The target was a TlpA family protein disulfide reductase from Alphaproteobacteria: MTYDCTRRAAVIGGLAYMLYAAPLAAASDYDWRPAQLPPGADASFTDRNGRKLSLSTLRGKPVLLNIWATWCAPCVIELPALDRLQRDLKKRLDVVALSVDRSGMPIVRTALRKLSIRHLDAYVDVSGEVVARFKVPSLPATIAISAEGKPLYIRRGRVDWDDPAEREKLRAIFQW

The starting binder was a nanobody, numbered sequentially along its chain: EVQLVESGGGLVQAGGSLRLSCVASGIITDGNHMAWYRQPPGNERDWVATIIDRFTSYADSVKGRFTVSRDNAKNTLYLQMNSLEPEDTATYYCWDMMRDIWGQGTLVTVSS

This is the structural model for those sequences.
């Protein structure tokens, strides 16, 4: 099955011209591609209680690792949908929304509270290790990690996690 | 143990087309995560295309020119390559991602 990522520009007439500024995004830039990571790639981060964790401590369930920051507007926009995703898939998938804010947990907790996040937990990595280890090119970025802890795919850019088509891709990736 | 064998490579002029095949010795299904990679002479392997179930994705350099597909009844993964350019010259490999099994590769040479 092939897909066409080409978008046609709308011809805009009249005095109320809208700027045709939306770039045509190639599917590979904003769709899942294989994560090309060194063997044994892992990263440490901190939970809301200050406890150190790593991806290896989360084995047993697939992990959807979302890398975000409070200063990243498209990241913040997608967080409520990620929260609903975690609510809906809690028996099959762990959604780990990991902030890279250098100011740490206090700013992250404030942001999550303002967004009325109920199902995602707060995680932070002030060191930048996660961005470096996974070669994250931009925020937001999402990494699909198998139940065995193997990074499978990486996707950059905002995703509408309420979209059934996007959720079906997750089912295909994790094979439930 | 599953093995993957690529075929269909060869010499083609720029603008031409080729179809690569990757035959698996074991059963593959829609749930198999399969990919094509290529290694240009003197370079590292680069991702070309992935297929998971009905979903496909492509590297920017090949998008619109290459199409990945599979025929589960024949245990075969395909890569249709159109509008070939000299920069597409490489050894092409298929990869069963979950089993971490690579084929031996098939050489594609695109002459100008």
């Amino acid at each position: 099955m092939t897909y066409d990522c080409t978008r046609r520009a709308a011809v805009i007439g009249g005095l109320a011209y809208m700027l045709y500024a939306a770039p045509l995004a190639a599917a590979s830039d904003y769709d899942w591609r294989p994560a090309q990571l060194p063997p044994g790639a892992d990263a440490s981060f901190t939970d809301r209680n200050g406890r150190k964790l790593s991806l290896s401590t989360l084995r047993g369930k697939p992990v959807l690792l979302n890398i975000w920051a409070t200063w990243c507007a498209p990241c913040v926009i997608e967080l409520p949908a990620l929260d609903r995703l975690q609510r809906d898939l809690k028996k099959r998938l762990d959604v780990v929304a990991l902030s890279v804010d250098r100011s740490g947990m206090p700013i992250v907790r404030t942001a999550l509270r303002k967004l009325s996040i109920r199902h995602l937990d707060a995680y932070v990595d002030v060191s930048g290790e996660v961005v470096a280890r996974f070669k994250v090119p931009s925020l937001p970025a999402t990494i699909a990690i198998s139940a065995e802890g193997k990074p499978l795919y990486i996707r950059r850019g905002r995703v509408d996690w309420d979209d059934p088509a996007e959720r079906e891709k997750l089912r295909a990736i994790f094979q439930w | 143990e599953v093995q993957l064998v690529e075929s269909g490579g060869g010499l083609v002029q720029a603008g031409g087309s080729l179809r690569l095949s990757c035959v698996a010795s074991g059963i593959i299904t829609d749930g198999n995560h399969m990919a094509w990679y290529r290694q240009p002479p003197g370079n590292e392997r680069d991702w070309v295309a992935t297929i998971i179930d009905r979903f496909t994705s492509y590297a920017d350099s090949v998008k619109g020119r290459f199409t990945v597909s599979r025929d589960n009844a024949k245990n075969t993964l395909y890569l249709q390559m159109n509008s070939l350019e000299p920069e597409d010259t490489a050894t092409y490999y298929c990869w069963d991602m979950m089993r971490d099994i690579w084929g031996q590769g098939t050489l594609v040479t695109v002459s100008s």

All structures and outcomes here came from computed predictions rather than measurements.

Round 1 tried H33L+S57A. Binder H33, in CDR1, had hydrogen-bonded to target Y153, Q175 and the I173 backbone, and binder S57, in CDR2, to the target's W32 backbone. The predicted verdict was a large loss against the starting design, which served as the reference. No reliable binding pose emerged, plausibly because neither new side chain could form hydrogen bonds.

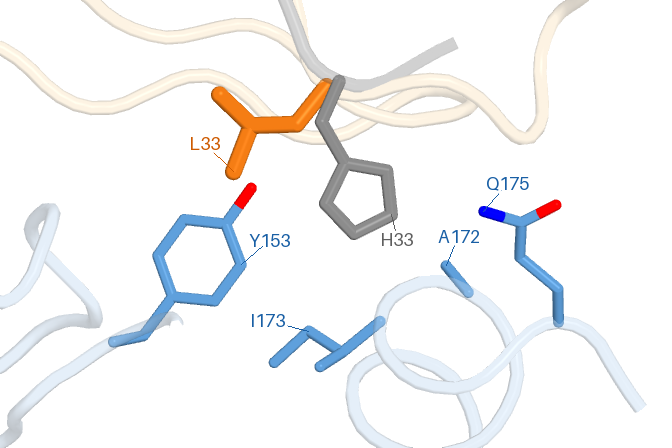
H33L overlaid on the reference pose, with the old side chain gray, the new one orange, and target Y153, I173 and Q175 blue. Here and below, any dashes link polar atoms that lie close in one sampled model; only those that persist from model to model count as bonds in the text.

Round 2 tested F55Q+M97L. Binder F55 had rested against the target's helical E168, K169 and A172, while M97, in CDR3, touched target P34 and Y153. What this variant did to predicted binding was reduce it sharply. Q55 only grazed the helix, and L97 kept its packing but lost a backbone hydrogen bond to target K150. Flexible, polar glutamine probably covered the helix less well than a flat ring.

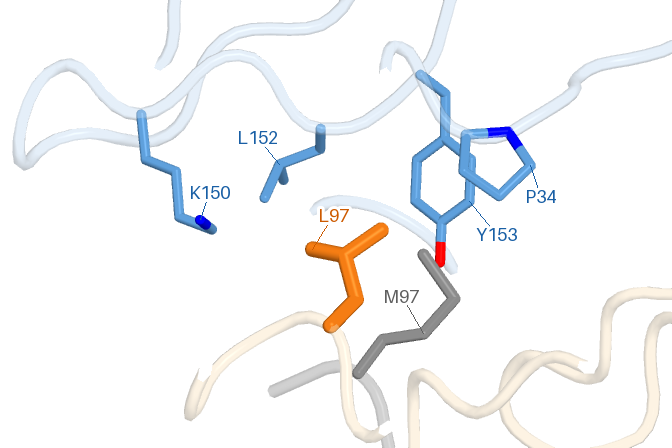
M97L beside target P34, K150 and Y153.

Round 3, H33Y+F55Y, changed the binder's rings facing target Y153 and the helix. Here the effect was a much lower predicted affinity. The variant could not be placed with confidence, suggesting that aromatic character alone was insufficient and that size or hydrogen-bond geometry mattered.

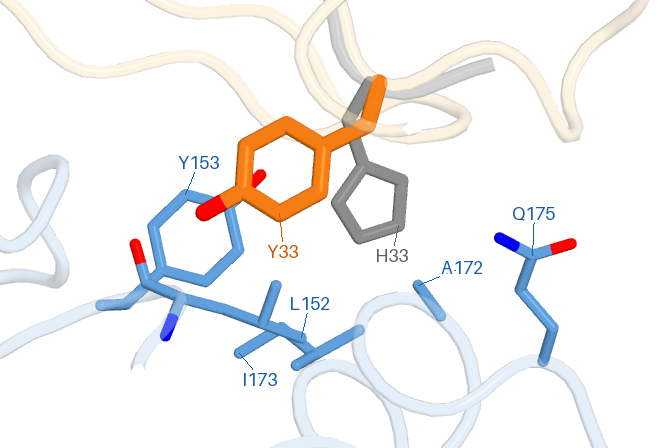
H33Y overlaid on the reference pose, near target Y153, I173 and Q175.

Round 4 introduced S57V+Y58H. Binder S57 had bonded to the target's W32 backbone, whereas Y58 had no stable partner. The prediction was a poorer binder than the reference. V57 leaned on target D31, and binder D53 met target A172, but this packing apparently could not make up for serine's lost hydrogen bond.

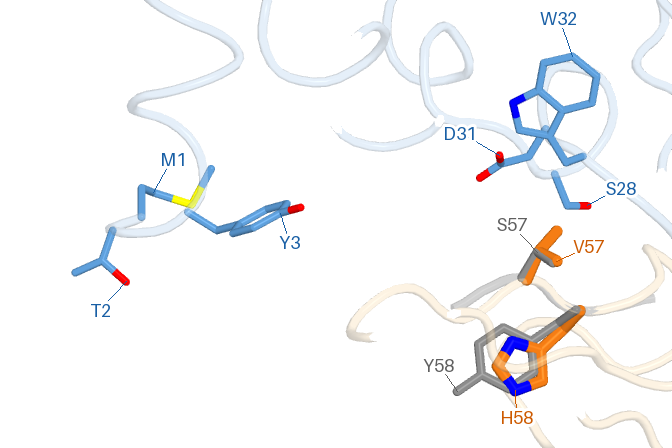
S57V+Y58H near target S28, D31 and W32.

Round 5 made the replacements S57T+Y58F+A59T, where only S57 had steadily engaged the target, at W32. With these, modelled binding weakened greatly. No convincing complex formed even though threonine retained a hydroxyl. Its branched shape may have fitted badly, or the neighbouring replacements may have disturbed CDR2.

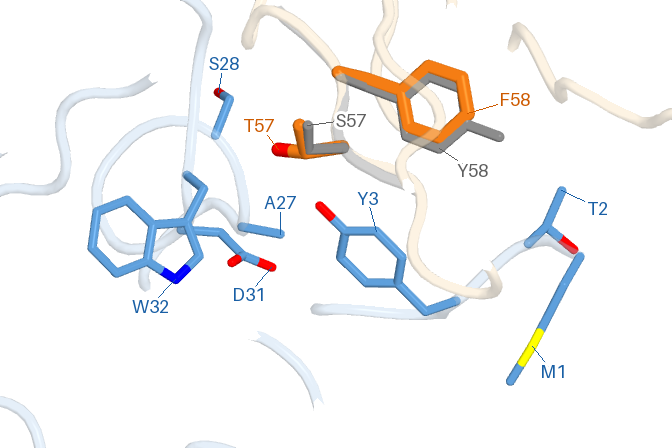
S57T+Y58F overlaid on the reference pose, near target D31 and W32.

Round 6 combined H33K+I51R+F55G. Binder H33 had lain against target Y153 and I173, F55 had covered the helix, and I51 had no lasting contact. The computed verdict was a heavy loss. The pose became uncertain, perhaps because glycine removed a packing surface while lysine brought charge to a largely nonpolar patch.

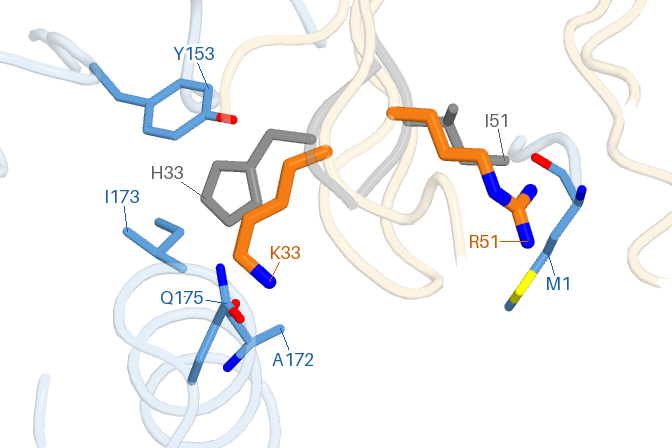
H33K+I51R overlaid on the reference pose, near target Y153, A172 and I173.

Round 7 examined F55H+T56G+Y58F. Binder F55 had spanned target E168, K169 and A172, T56 had brushed target D31, and Y58 had no regular partner. The effect on predicted binding was a steep reduction. H55 held only target K169, and binder H33 and M97 each lost a hydrogen bond. New contacts, including a bond from the F58 backbone to target D31, seemingly could not offset these losses.

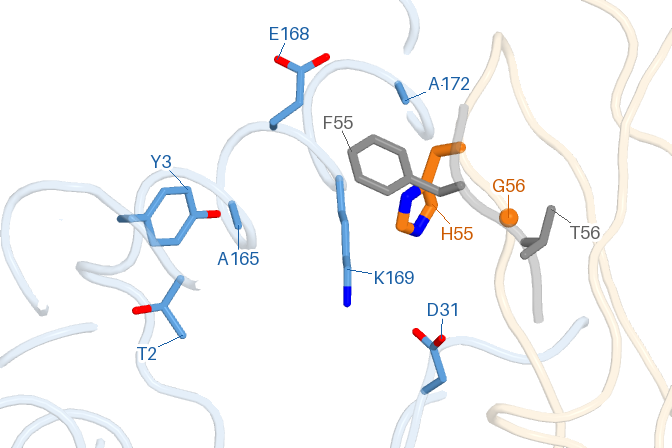
F55H+T56G near target D31, E168, K169 and A172.

Round 8 tried R54E+F55Y, at binder positions that had skimmed target E168 and covered its helix, respectively. Here the pair lowered expected affinity drastically. No dependable pose remained. Repulsion between binder E54 and target E168 was one possible cause, and tyrosine's added hydroxyl another.

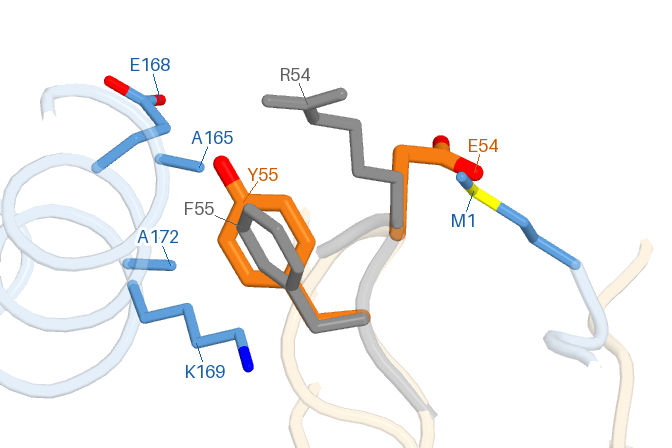
R54E+F55Y overlaid on the reference pose, near target E168, K169 and A172.

Round 9 tested T56V+S57R, where the binder had lightly touched target D31 and bonded to the W32 backbone. The result was predicted to be a far poorer binder than the reference. Its placement was unresolved, possibly because arginine was too long for a site where serine had approached the target's backbone closely.

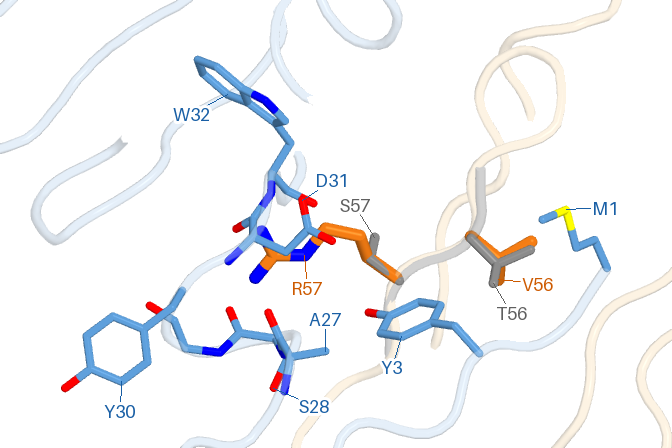
T56V+S57R overlaid on the reference pose, near target D29, D31 and W32.

Round 10 introduced I52M+R54K. Binder I52 had packed against target Y153, A172 and I173, and R54 had just reached target E168. With this pair, predicted binding improved, and the variant became the reference. M52 kept target Y153 and I173 but exchanged A172 for W32, while binder H33 shifted its bond from the target's I173 backbone to that of A172. K54 stayed peripheral. Methionine's longer, flexible side chain may have bridged the nonpolar residues better, though neither replacement was tested alone.

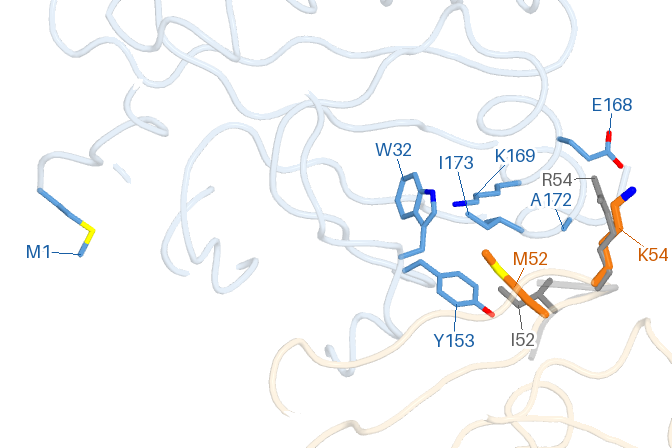
I52M+R54K near target W32, Y153, E168 and I173.

Round 11 made M52I+F55Y. Binder M52 had touched target W32, Y153 and I173, and F55 the helix. The predicted verdict was a loss. I52 no longer reached target W32, and Y55 gave up target E168, so poorer packing at either position could have been responsible.

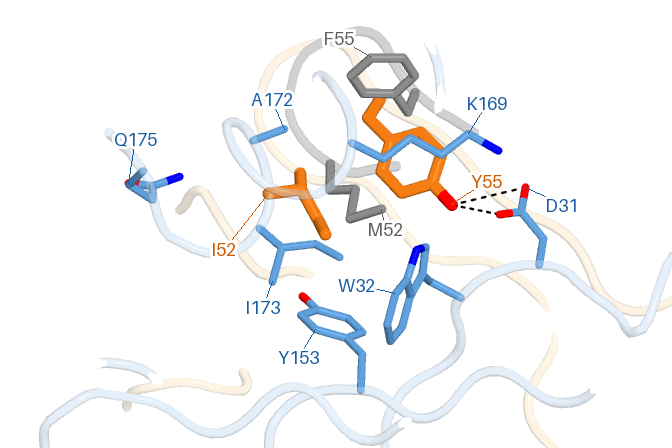
M52I+F55Y near target W32, Y153, K169 and A172.

Round 12 combined H33M+D53M+W95Q. Binder H33 had bonded to target Y153 and the A172 backbone, D53 had sat near the like-charged target E168, and W95 had rested on target P34 and Q36. What these did to modelled binding was cut it severely. No credible pose appeared. Losing the histidine's bonds and the tryptophan's broad surface probably outweighed any relief of charge repulsion.

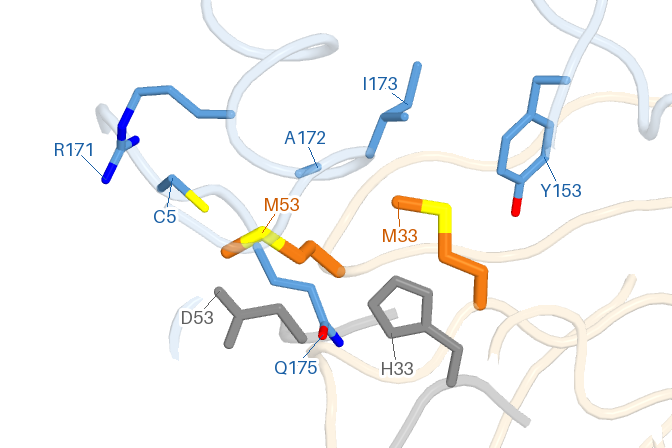
H33M+D53M near target Y153, R171, A172 and I173.

Round 13 examined G31Y+F55L. The backbone of binder G31 had bonded to target Q175, and F55 had lain along the helix. Here the replacements lowered predicted affinity. L55 kept the same helix partners, but Y31 made no steady contact and binder M52 lost target W32. Tyrosine's bulk may have displaced CDR1, or leucine may have filled the ring's space less well.

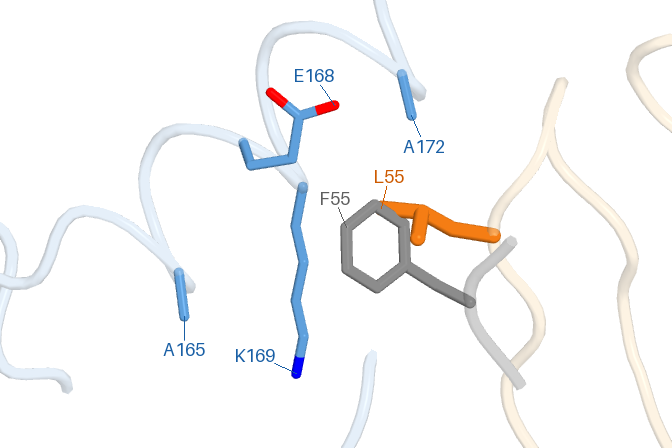
F55L beside target E168, K169 and A172.

Round 14 tried G31S+A35T+M98Q. Binder G31 had bonded to target Q175, M98 had grazed that residue, and A35 had no consistent contact. The prediction was a better binder than the reference, and all three replacements were carried forward. S31 preserved the backbone bond, T35 brushed target P34, and Q98 remained marginal. Elsewhere, binder W47 gained target W32 and M97 gained target L152, while binder Y37 lost P34. The replaced residues' own contacts did not explain the gain, which may have reflected a small resettling of the interface.

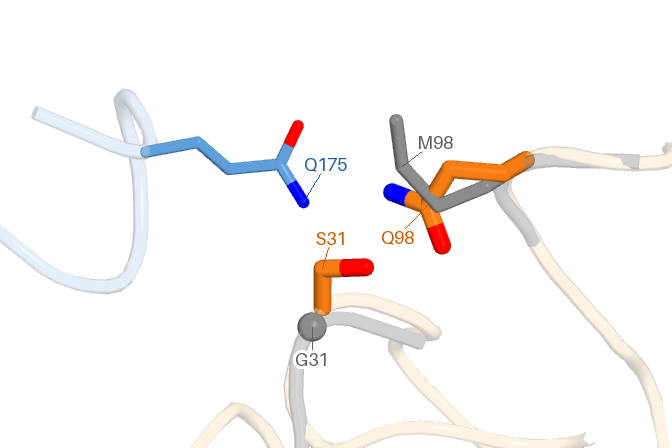
G31S+M98Q near target Q175.

Round 15 tested H33L+M52L+M97F. All three binder residues had packed around target Y153, with M52 also reaching target W32 and M97 target L152. With these replacements, computed binding weakened greatly. No trustworthy pose was found, suggesting that this patch needed particular shapes and hydrogen bonds as well as nonpolar surface.

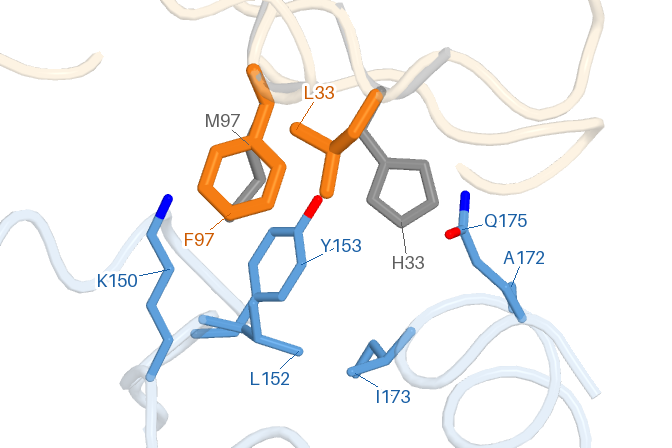
H33L+M97F overlaid on the reference pose, near target L152, Y153 and I173.

Round 16 introduced S31G+T50L+F55Y. Binder S31 had bonded to target Q175, T50 had skimmed target P34 and Y153, and F55 had covered the helix. The predicted verdict was a loss. G31 and Y55 kept their partners, and L50 packed against target Y153. However, binder K63 lost a salt bridge to target D31, and binder W47 and W95 parted from target W32 and P34, respectively. The added bulk may have tilted the binder away from that loop.

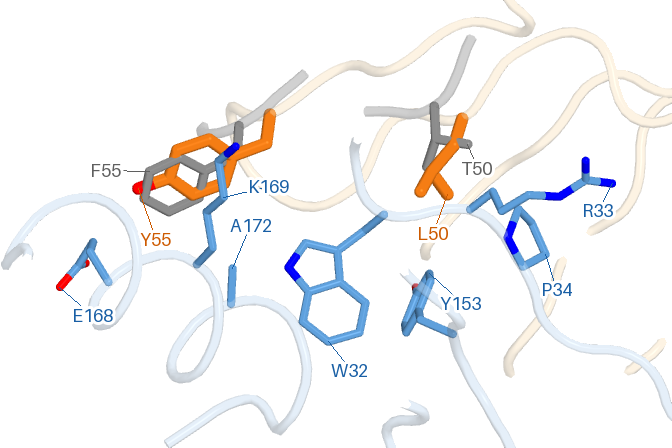
T50L+F55Y near target W32, P34, Y153 and K169.

The best design was the one from round 14, carrying G31S+A35T+I52M+R54K+M98Q. It had a confidently modelled interface and was predicted to bind far better than the start.

Its sequence was: EVQLVESGGGLVQAGGSLRLSCVASGIITDSNHMTWYRQPPGNERDWVATIMDKFTSYADSVKGRFTVSRDNAKNTLYLQMNSLEPEDTATYYCWDMQRDIWGQGTLVTVSS

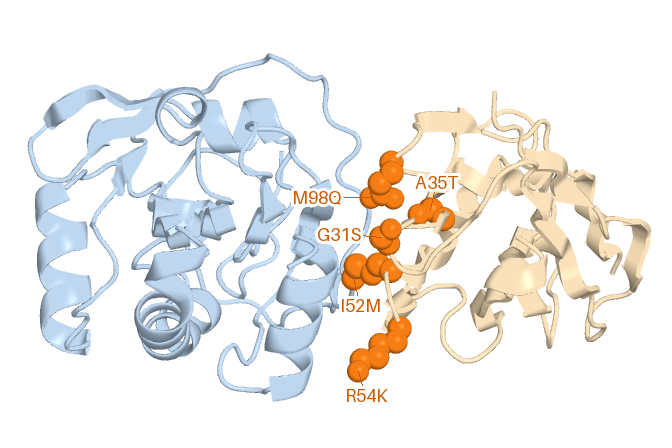
The whole final complex, with the target pale blue, the binder pale orange, and side chains differing from the start as orange spheres.

The predictions favored a binder that joined the target's Y153 strand, its E168 to I173 helix and its loop around W32. At the centre, they favored histidine at binder position 33 for packing and hydrogen bonding, and flexible, nonpolar methionines at 52 and 97. On the flanks, they favored phenylalanine at 55 against the helix, a small serine at 57 bonded to the target's W32 backbone, and a small residue at 31 whose backbone could reach target Q175. Binder Y37, W47 and W95 laid aromatic surface along the target loop, while binder D53 and K63 formed salt bridges with target R171 and D31.

Because replacements always came in groups, these preferences remained inferences. Still, every variant that altered binder H33, F55, S57 or M97 fared worse, even with similar side chains. The predictions therefore favored keeping those four and M52, avoiding bulk at 31 and 50 or extra negative charge near target E168, and making modest changes around that core.